The target is an HTH arsR-type domain-containing protein.

Target sequence: MKRKTIDTVEFAKALADETRQKIMAICCCRELSVNEIVEALDVTQPTVSHHLAILKRAGLVHTERRGKQVLYTLNQESLVDGCCQVAVVFAPEVEVGIRLKE

Starting minibinder sequence: PAERRRRRAEEEEVVLSPEEKELLKILLKILKFLVKMYGIEAEEELEELEELEEKIENLTAEDMRRLRRLIRRLMKMIEEKMPERFAQ

Structure prediction before any mutation:
């Protein structure tokens, strides 16, 4: 069976892009459609849709269907949890108390 | 002799796999993003993080210890922000 490393790397790469970080920041406390994100960032719809697919695949956004539109919000818990998992790769014996064994 | 061995190990370049280097570079970007998103006052920590990021191809064992402490400190600060969101 494969190791879990690939999910960690994919998750981390999803976070590292400047445009995706901007999307995450505007979706922090709001539900936004693709068109609203396009307008807020002044970026093309294909580009926004591309980045949202990456974020959704990494579990970094929640989606909710409302009528014919999909609304996106930041999954803050997943974001911090995933960041912690990546951090453990480099600091496995750090005494954090939350994610690491005591 | 034991002290020299420890000092020499700390001065030697740490070898990271290509996968580990790429992941580390991404982690550092993520930490900077999270600090900014949560409004955390960490200017000194971010400056040190950027210094280490510039050396990522040639990290010494001492640099790696600094980096681990920095990662731990920043993650703790970030995780402390999460409990406040649950207080609402």
């Amino acid at each position: 069976m494969k190791r879990k490393t690939i999910d960690t790397v994919e998750f981390a790469k999803a976070l590292a892009d400047e445009t995706r970080q901007k999307i995450m920041a505007i979706c922090c406390c709001r539900e936004l459609s693709v068109n609203e994100i396009v307008e807020a960032l002044d970026v093309t719809q294909p580009t926004v849709s591309h980045h949202l697919a990456i974020l959704k695949r990494a579990g970094l956004v929640h989606t909710e269907r409302r009528g014919k539109q999909v609304l996106y919000t930041l999954n803050q818990e997943s974001l911090v949890d995933g960041c912690c998992q990546v951090a453990v790769v480099f600091a496995p014996e750090v005494e954090v108390g939350i994610r690491l064994k005591e | 002799p034991a002290e020299r061995r420890r000092r020499r190990a700390e001065e030697e370049e740490v070898v990271l796999s290509p996968e580990e280097k790429e992941l580390l570079k991404i982690l550092l970007k993520i930490l900077k993003f999270l600090v900014k998103m949560y409004g955390i006052e960490a200017e000194e920590e971010l400056e040190e993080l950027e210094e280490l990021e510039e050396k990522i191809e040639n990290l010494t064992a001492e640099d790696m210890r600094r980096l681990r402490r920095l990662i731990r400190r920043l993650m703790k600060m970030i995780e402390e922000k999460m409990p406040e969101r649950f207080a609402q």

All structures and changes in binding described here are computational predictions, not experimental observations.

Trial 1 makes the change p.Arg85Tyr in binder helix 3, where the arginine forms a salt bridge with target Glu77. Predicted binding is about the same, so the starting design remains the running best. The tyrosine lies against target Cys28, Cys29 and Gln76, and this new packing may offset the loss of the charge pair.

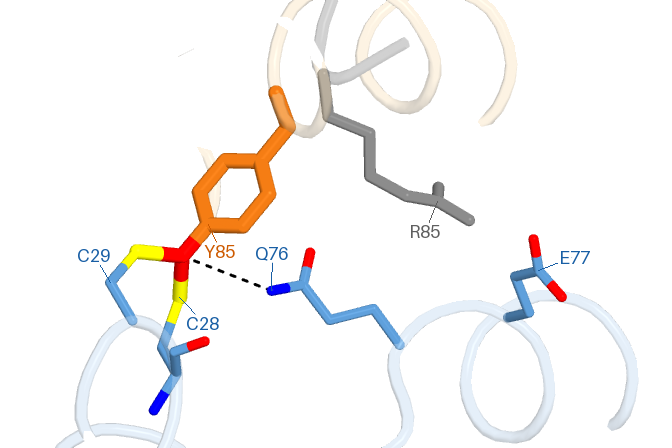
The p.Arg85Tyr change, with the old side chain in gray, the new one in orange, and target Cys28, Cys29, Gln76 and Glu77 in blue. These views use one predicted model apiece and draw its polar contacts as dashes; the discussion ignores those that don't recur across predictions.

Trial 2 combines p.Lys29Leu + p.Phe33Ser + p.Ile71Tyr. In binder helix 1, Lys29 grazes target Ala16 and Gln21, and Phe33 rests on target Gln21 and Met24; in helix 3, Ile71 meets target Ala87. The set is predicted to diminish binding sharply. The binder shifts, with Leu29 on target Gln21, Ser33 only brushing target Cys28, and Tyr71 on target Ala87 and Val94. Lost aromatic packing at 33 or added bulk at 71 could be responsible.

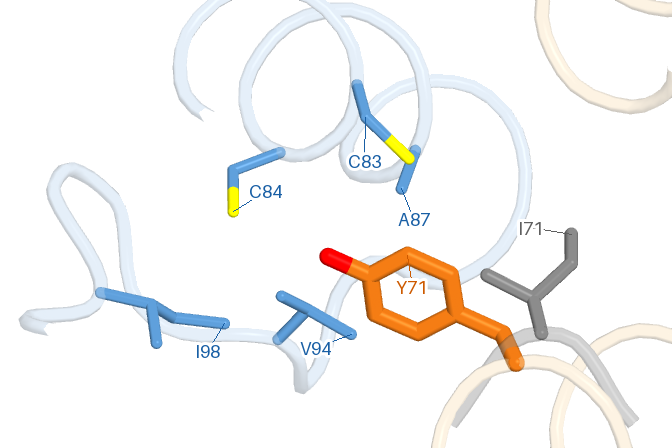
The p.Ile71Tyr change near target Cys83, Cys84, Ala87 and Val94, with the old binder laid onto the new pose.

Trial 3 introduces p.Ile26Asp in binder helix 1, replacing an isoleucine that sits against target Ala12 and Ala16. This is predicted to boost binding, and Asp26 is carried forward in the running best. The aspartate keeps both neighbours, while binder Ile30, Arg72 and Met82 gain contacts with target Ala16, Glu93 and Gln76, respectively. A smaller side chain may let the helix settle, and nearby target Lys13 may favor an acid, although no salt bridge appears between them.

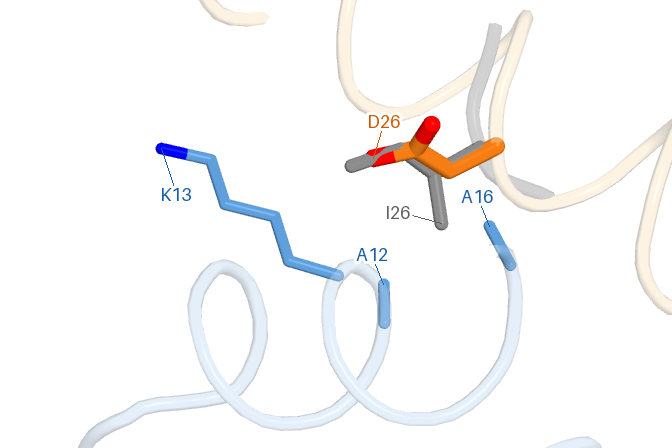
The p.Ile26Asp change beside target Ala12, Lys13 and Ala16.

Trial 4 tests p.Arg72Ile in binder helix 3. The arginine touches target Glu93 and Val94 and pairs with the glutamate's charge. The model predicts little difference in binding, and the change is not kept. Isoleucine holds the same neighbours and adds target Ala91, so nonpolar contact may substitute for the salt bridge.

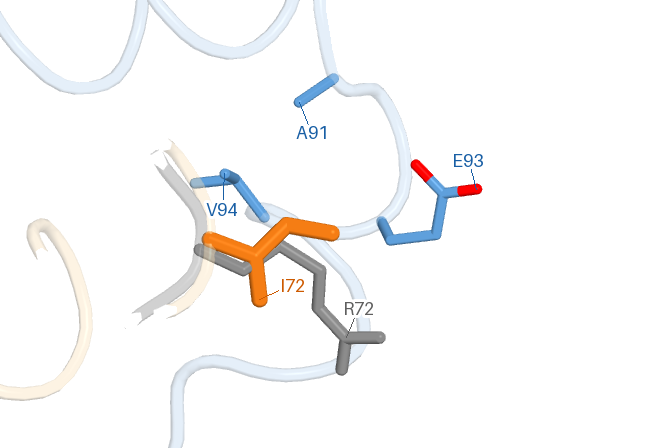
The p.Arg72Ile change with target Ala91, Glu93 and Val94.

In trial 5, p.Met82Tyr replaces a methionine in binder helix 3 that lies on target Gln76 and Val80. Predicted binding holds steady, as does the running best. The ring retains those contacts and reaches target Glu77, suggesting that this site has room for an aromatic residue but gains little from it alone.

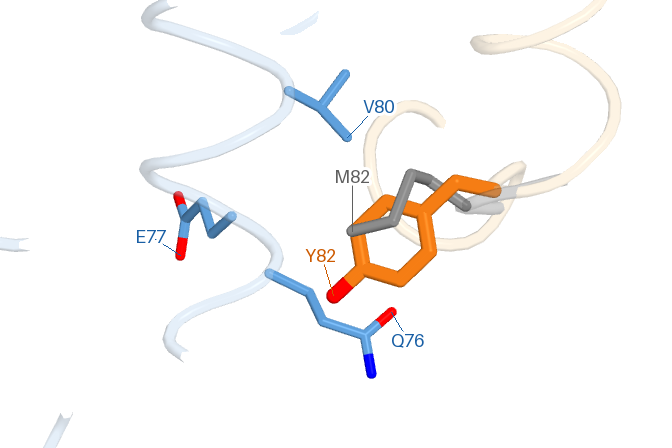
The p.Met82Tyr change against target Gln76, Glu77 and Val80.

Trial 6 makes p.Leu31His in binder helix 1, where the leucine only skims target Cys83. The change is predicted to diminish binding. Histidine touches that cysteine just as lightly, so the direct contact does not explain the result. One possibility is that a polar ring fits poorly where leucine supports the binder's own packing.

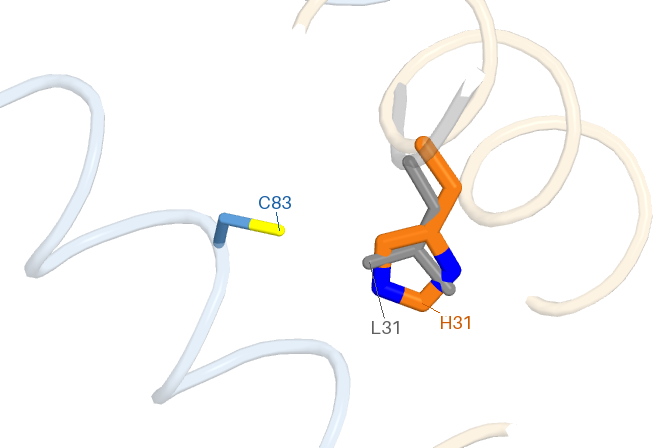
The p.Leu31His change near target Cys83.

Trial 7 alters binder helix 1 with p.Leu23Ile + p.Phe33Tyr + p.Leu34Ile. Leu23 nestles among target Thr8, Val9, Val86, Val89 and Phe90, Phe33 meets target Gln21 and Met24, and Leu34 meets target Leu79 and Cys83. Together these are predicted to diminish binding greatly. Binder Ile23 touches only target Ala12, Val86 and Phe90, and Ile34 loses target Cys83. Binder Tyr33 lies on target Met24 and Ala25, hydrogen bonding to the latter's backbone. Isoleucine branches closer to the backbone than leucine and may fill these sites less well, though no change is isolated.

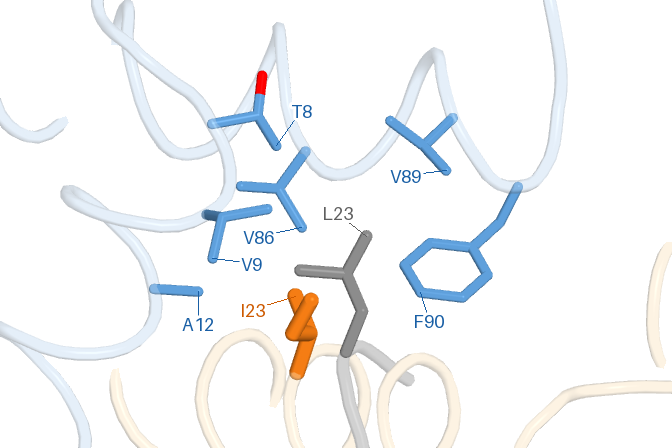
The p.Leu23Ile change among target Thr8, Val9, Ala12, Val86, Val89 and Phe90.

Trial 8 applies p.Leu23Asp + p.Phe33Val + p.Leu34Phe to the same binder residues, with their largely nonpolar contacts. This combination is predicted to diminish binding severely. The model cannot place the binder reliably, so no new contacts can be described. Burying a charge at position 23 is a plausible cost, but the size changes at 33 and 34 may also matter.

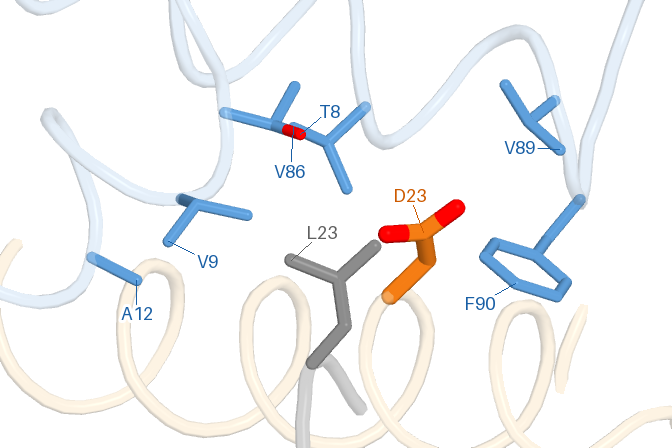
The p.Leu23Asp change with target Thr8, Val9, Ala12, Val86, Val89 and Phe90.

Trial 9 brings together p.Leu24Phe + p.Asp26Glu + p.Arg68Glu. In binder helix 1, Leu24 touches target Phe90 and Asp26 touches target Ala12 and Ala16. In helix 3, Arg68 rests on target Ala91 and hydrogen bonds to the backbone of target Phe90. Binding is predicted to stay level, and nothing is carried forward. The packing partners remain but the hydrogen bond goes. Binder Glu26 reaches target Lys13, which also forms a salt bridge with binder Glu22, so gains and losses may cancel.

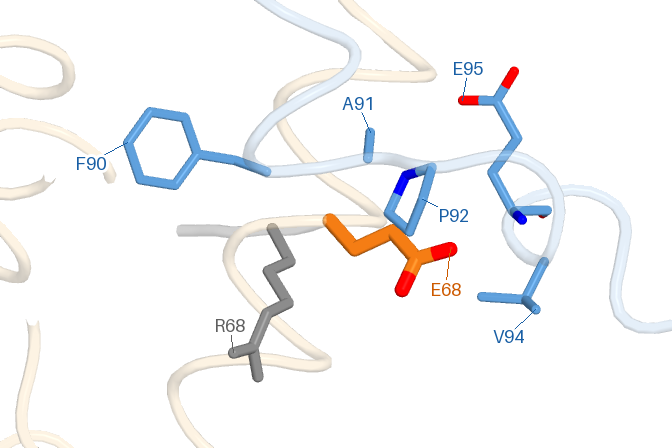
The p.Arg68Glu change near target Phe90, Ala91, Pro92, Val94 and Glu95.

Trial 10 tests p.Arg7Glu + p.Asp26Glu + p.Ile30Val. Binder Arg7 lies in a loop with no lasting target contact, Asp26 meets target Ala12 and Ala16, and Ile30 in helix 1 touches those alanines plus target Leu15 and Cys83. The changes are predicted to diminish binding. Binder Glu7 stays unengaged, Glu26 keeps only target Ala12, and Val30 loses both alanines. Since Glu26 is tolerated in trial 9, albeit in different company, the shorter valine is the likelier cause.

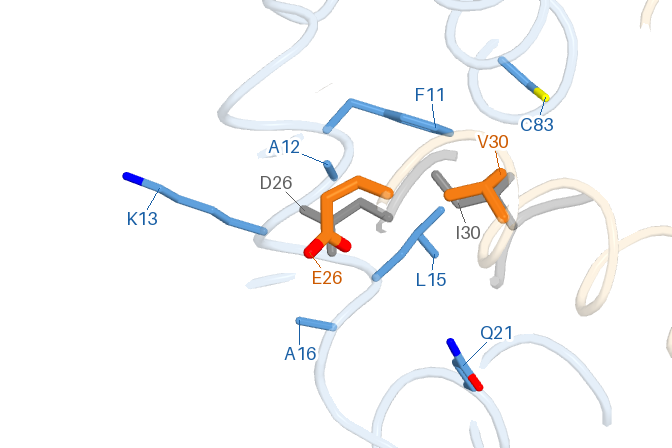
The p.Ile30Val + p.Asp26Glu changes near target Ala12, Lys13, Leu15, Ala16 and Cys83.

Trial 11 makes p.Leu24Asp, replacing a binder leucine that leans on target Phe90. This change alone is predicted to diminish binding strongly. Aspartate still meets the ring, while binder Leu23 loses target Thr8, and binder Lys29 and Ile30 lose target Ala16. A carboxylate probably gives up water here without finding a polar partner in return.

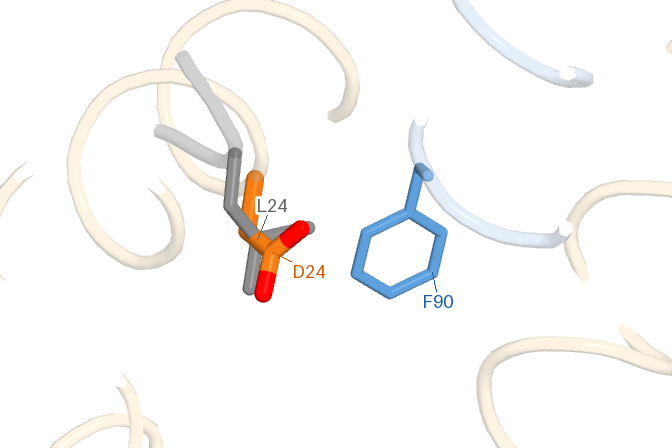
The p.Leu24Asp change beside target Phe90.

Trial 12 combines p.Lys29Gly + p.Leu31Ile + p.Glu79Arg. Binder Lys29 touches target Ala16, Leu31 grazes target Cys83, and Glu79 in helix 3 touches target Ile98. No clear change in binding is predicted, and the running best stands. Binder Gly29 loses steady contact and Ile31 stays marginal, but Arg79 lies on target Cys84 and engages target Glu95 through a salt bridge and a backbone hydrogen bond. These gains may balance lost packing along helix 1.

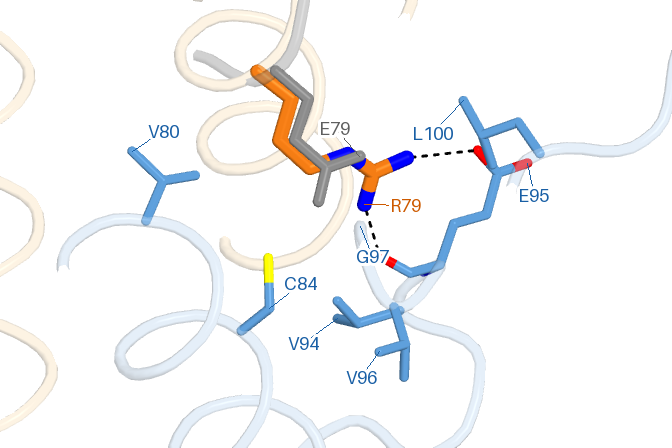
The p.Glu79Arg change near target Val80, Cys84, Val94 and Glu95.

Trial 13 introduces p.Leu24Ala + p.Phe33Tyr + p.Arg72His. Binder Leu24 contacts target Phe90, Phe33 contacts target Gln21 and Met24, and Arg72 contacts target Glu93 and Val94. The trio is predicted to diminish binding markedly. Binder Ala24 offers target Phe90 less surface, Tyr33 loses target Met24, and His72 keeps its neighbours without the salt bridge. That bridge is dispensable in trial 4, which points toward positions 24 and 33.

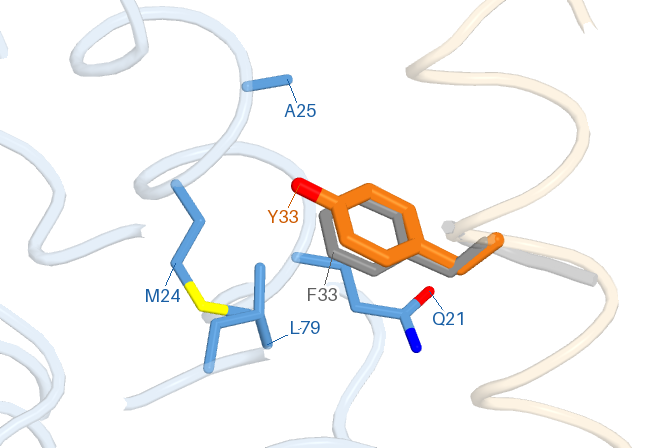
The p.Phe33Tyr change with target Gln21, Met24, Ala25 and Leu79.

In trial 14, p.Arg68Leu replaces the binder arginine that touches target Ala91 and hydrogen bonds to the backbone of target Phe90. Leucine is predicted to diminish binding. It lies against both residues, but binder Ile71 loses target Ala87 and Ala91. Glutamate also lacks the hydrogen bond and is tolerated within trial 9, so disturbed neighbouring packing may be the better explanation.

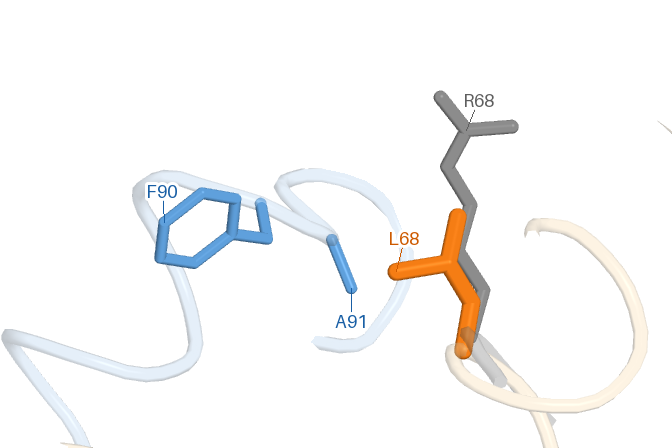
The p.Arg68Leu change beside target Phe90 and Ala91.

Trial 15 makes p.Asp26Ala + p.Leu27Ile + p.Glu79Tyr. Binder Asp26 meets target Ala12 and Ala16, Leu27 in helix 1 meets target Val86, Ala87 and Phe90, and Glu79 meets target Ile98. The combined effect is predicted to diminish binding. Binder Ala26 loses target Ala16, Ile27 trades target Phe90 for Cys83, and Tyr79 adds target Val80. Removing the acid or reshaping position 27 could each contribute.

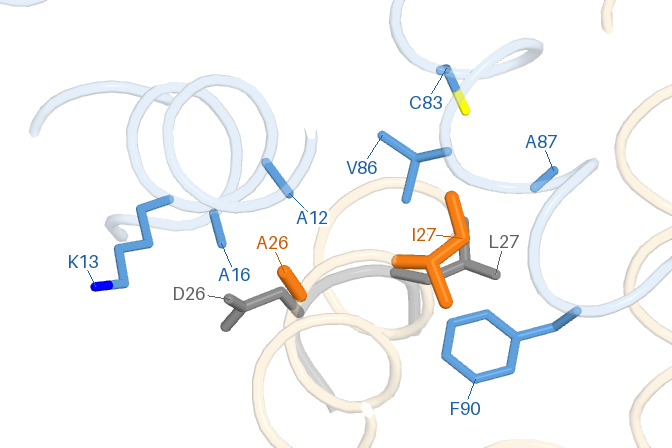
The p.Leu27Ile + p.Asp26Ala changes near target Ala12, Ala16, Cys83, Val86, Ala87 and Phe90.

Trial 16 tests p.Met82Asn at the binder methionine resting on target Gln76 and Val80. Predicted binding scarcely moves, and methionine stays. The shorter, polar asparagine only brushes those residues, suggesting that the methionine's packing contributes little.

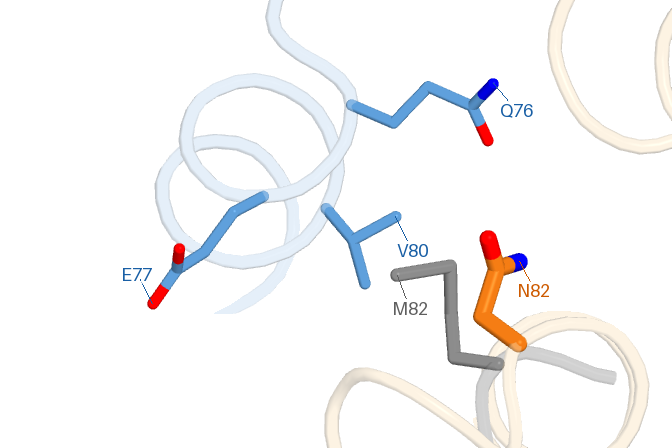
The p.Met82Asn change near target Gln76, Glu77 and Val80.

Trial 17 alters binder helix 3 with p.Glu79Lys + p.Met82Tyr + p.Pro83Arg. Glu79 touches target Ile98, Met82 touches target Gln76 and Val80, and Pro83 has no stable target partner. The set is predicted to boost binding, and all of it enters the running best. Binder Lys79 lies on target Cys84 and hydrogen bonds to the backbone of target Glu95, Tyr82 adds target Glu77, and Arg83 remains unengaged. Tyrosine alone is neutral in trial 5, so the gain may involve positive charge near an acidic target surface, a helix freed of proline, or the combination.

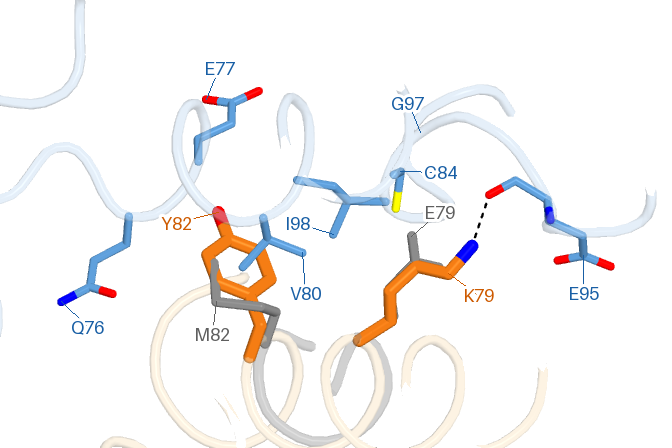
The p.Met82Tyr + p.Glu79Lys changes near target Gln76, Glu77, Val80, Cys84, Glu95 and Ile98.

Trial 18 makes p.Leu16Phe in a binder loop, where the leucine has no persistent target contact. Binding is predicted to remain much the same, and the change is not kept. The new ring reaches target Phe90, perhaps adding little because helix 1 already covers that residue.

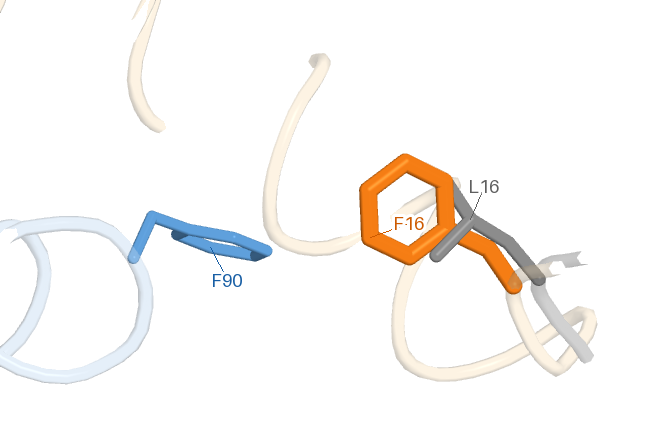
The p.Leu16Phe change beside target Phe90.

The overall best is the design from trial 17, carrying p.Ile26Asp + p.Glu79Lys + p.Met82Tyr + p.Pro83Arg. Together these changes are predicted to boost binding greatly over the start, and the interface is modelled with confidence.

Final sequence: PAERRRRRAEEEEVVLSPEEKELLKDLLKILKFLVKMYGIEAEEELEELEELEEKIENLTAEDMRRLRRLIRRLMKMIKEKYRERFAQ

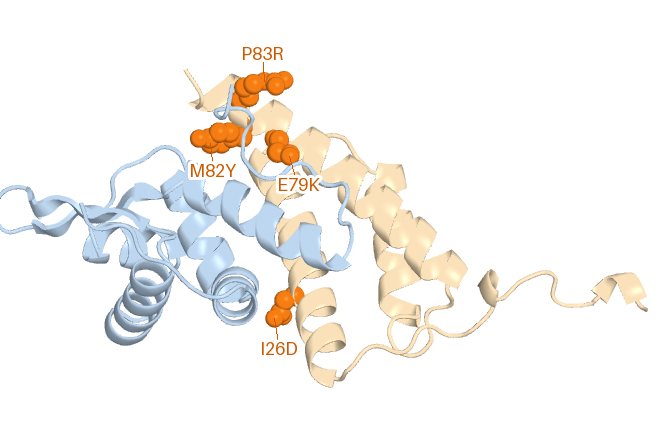
The whole final complex, with the target in pale blue, the binder in pale orange, and side chains that differ from the start as orange spheres.

The predictions favor a binder whose helix 1 presents a closely fitted nonpolar face. That means leucines at 23, 24 and 27 against the target patch around Val86 and Phe90, Ile30 reaching target Ala12, Leu15, Ala16 and Cys83, Phe33 on target Gln21 and Met24, and Leu34 on target Leu79 and Cys83. Much of this evidence comes from combined changes, so individual preferences remain tentative. Beside that face, the predictions favor aspartate at binder position 26. On helix 3, where Ile71 and Met75 cover target Ala87, they favor binder Lys79, Tyr82 and Arg83 as a group, while positions 72, 82 and 85 tolerate quite different side chains.

The predictions argue against aspartate at binder position 24, histidine at 31 and leucine at 68, and against combinations that shrink or reshape the nonpolar face. Even swaps that look conservative, such as leucine to isoleucine or phenylalanine to tyrosine, deserve caution on that face.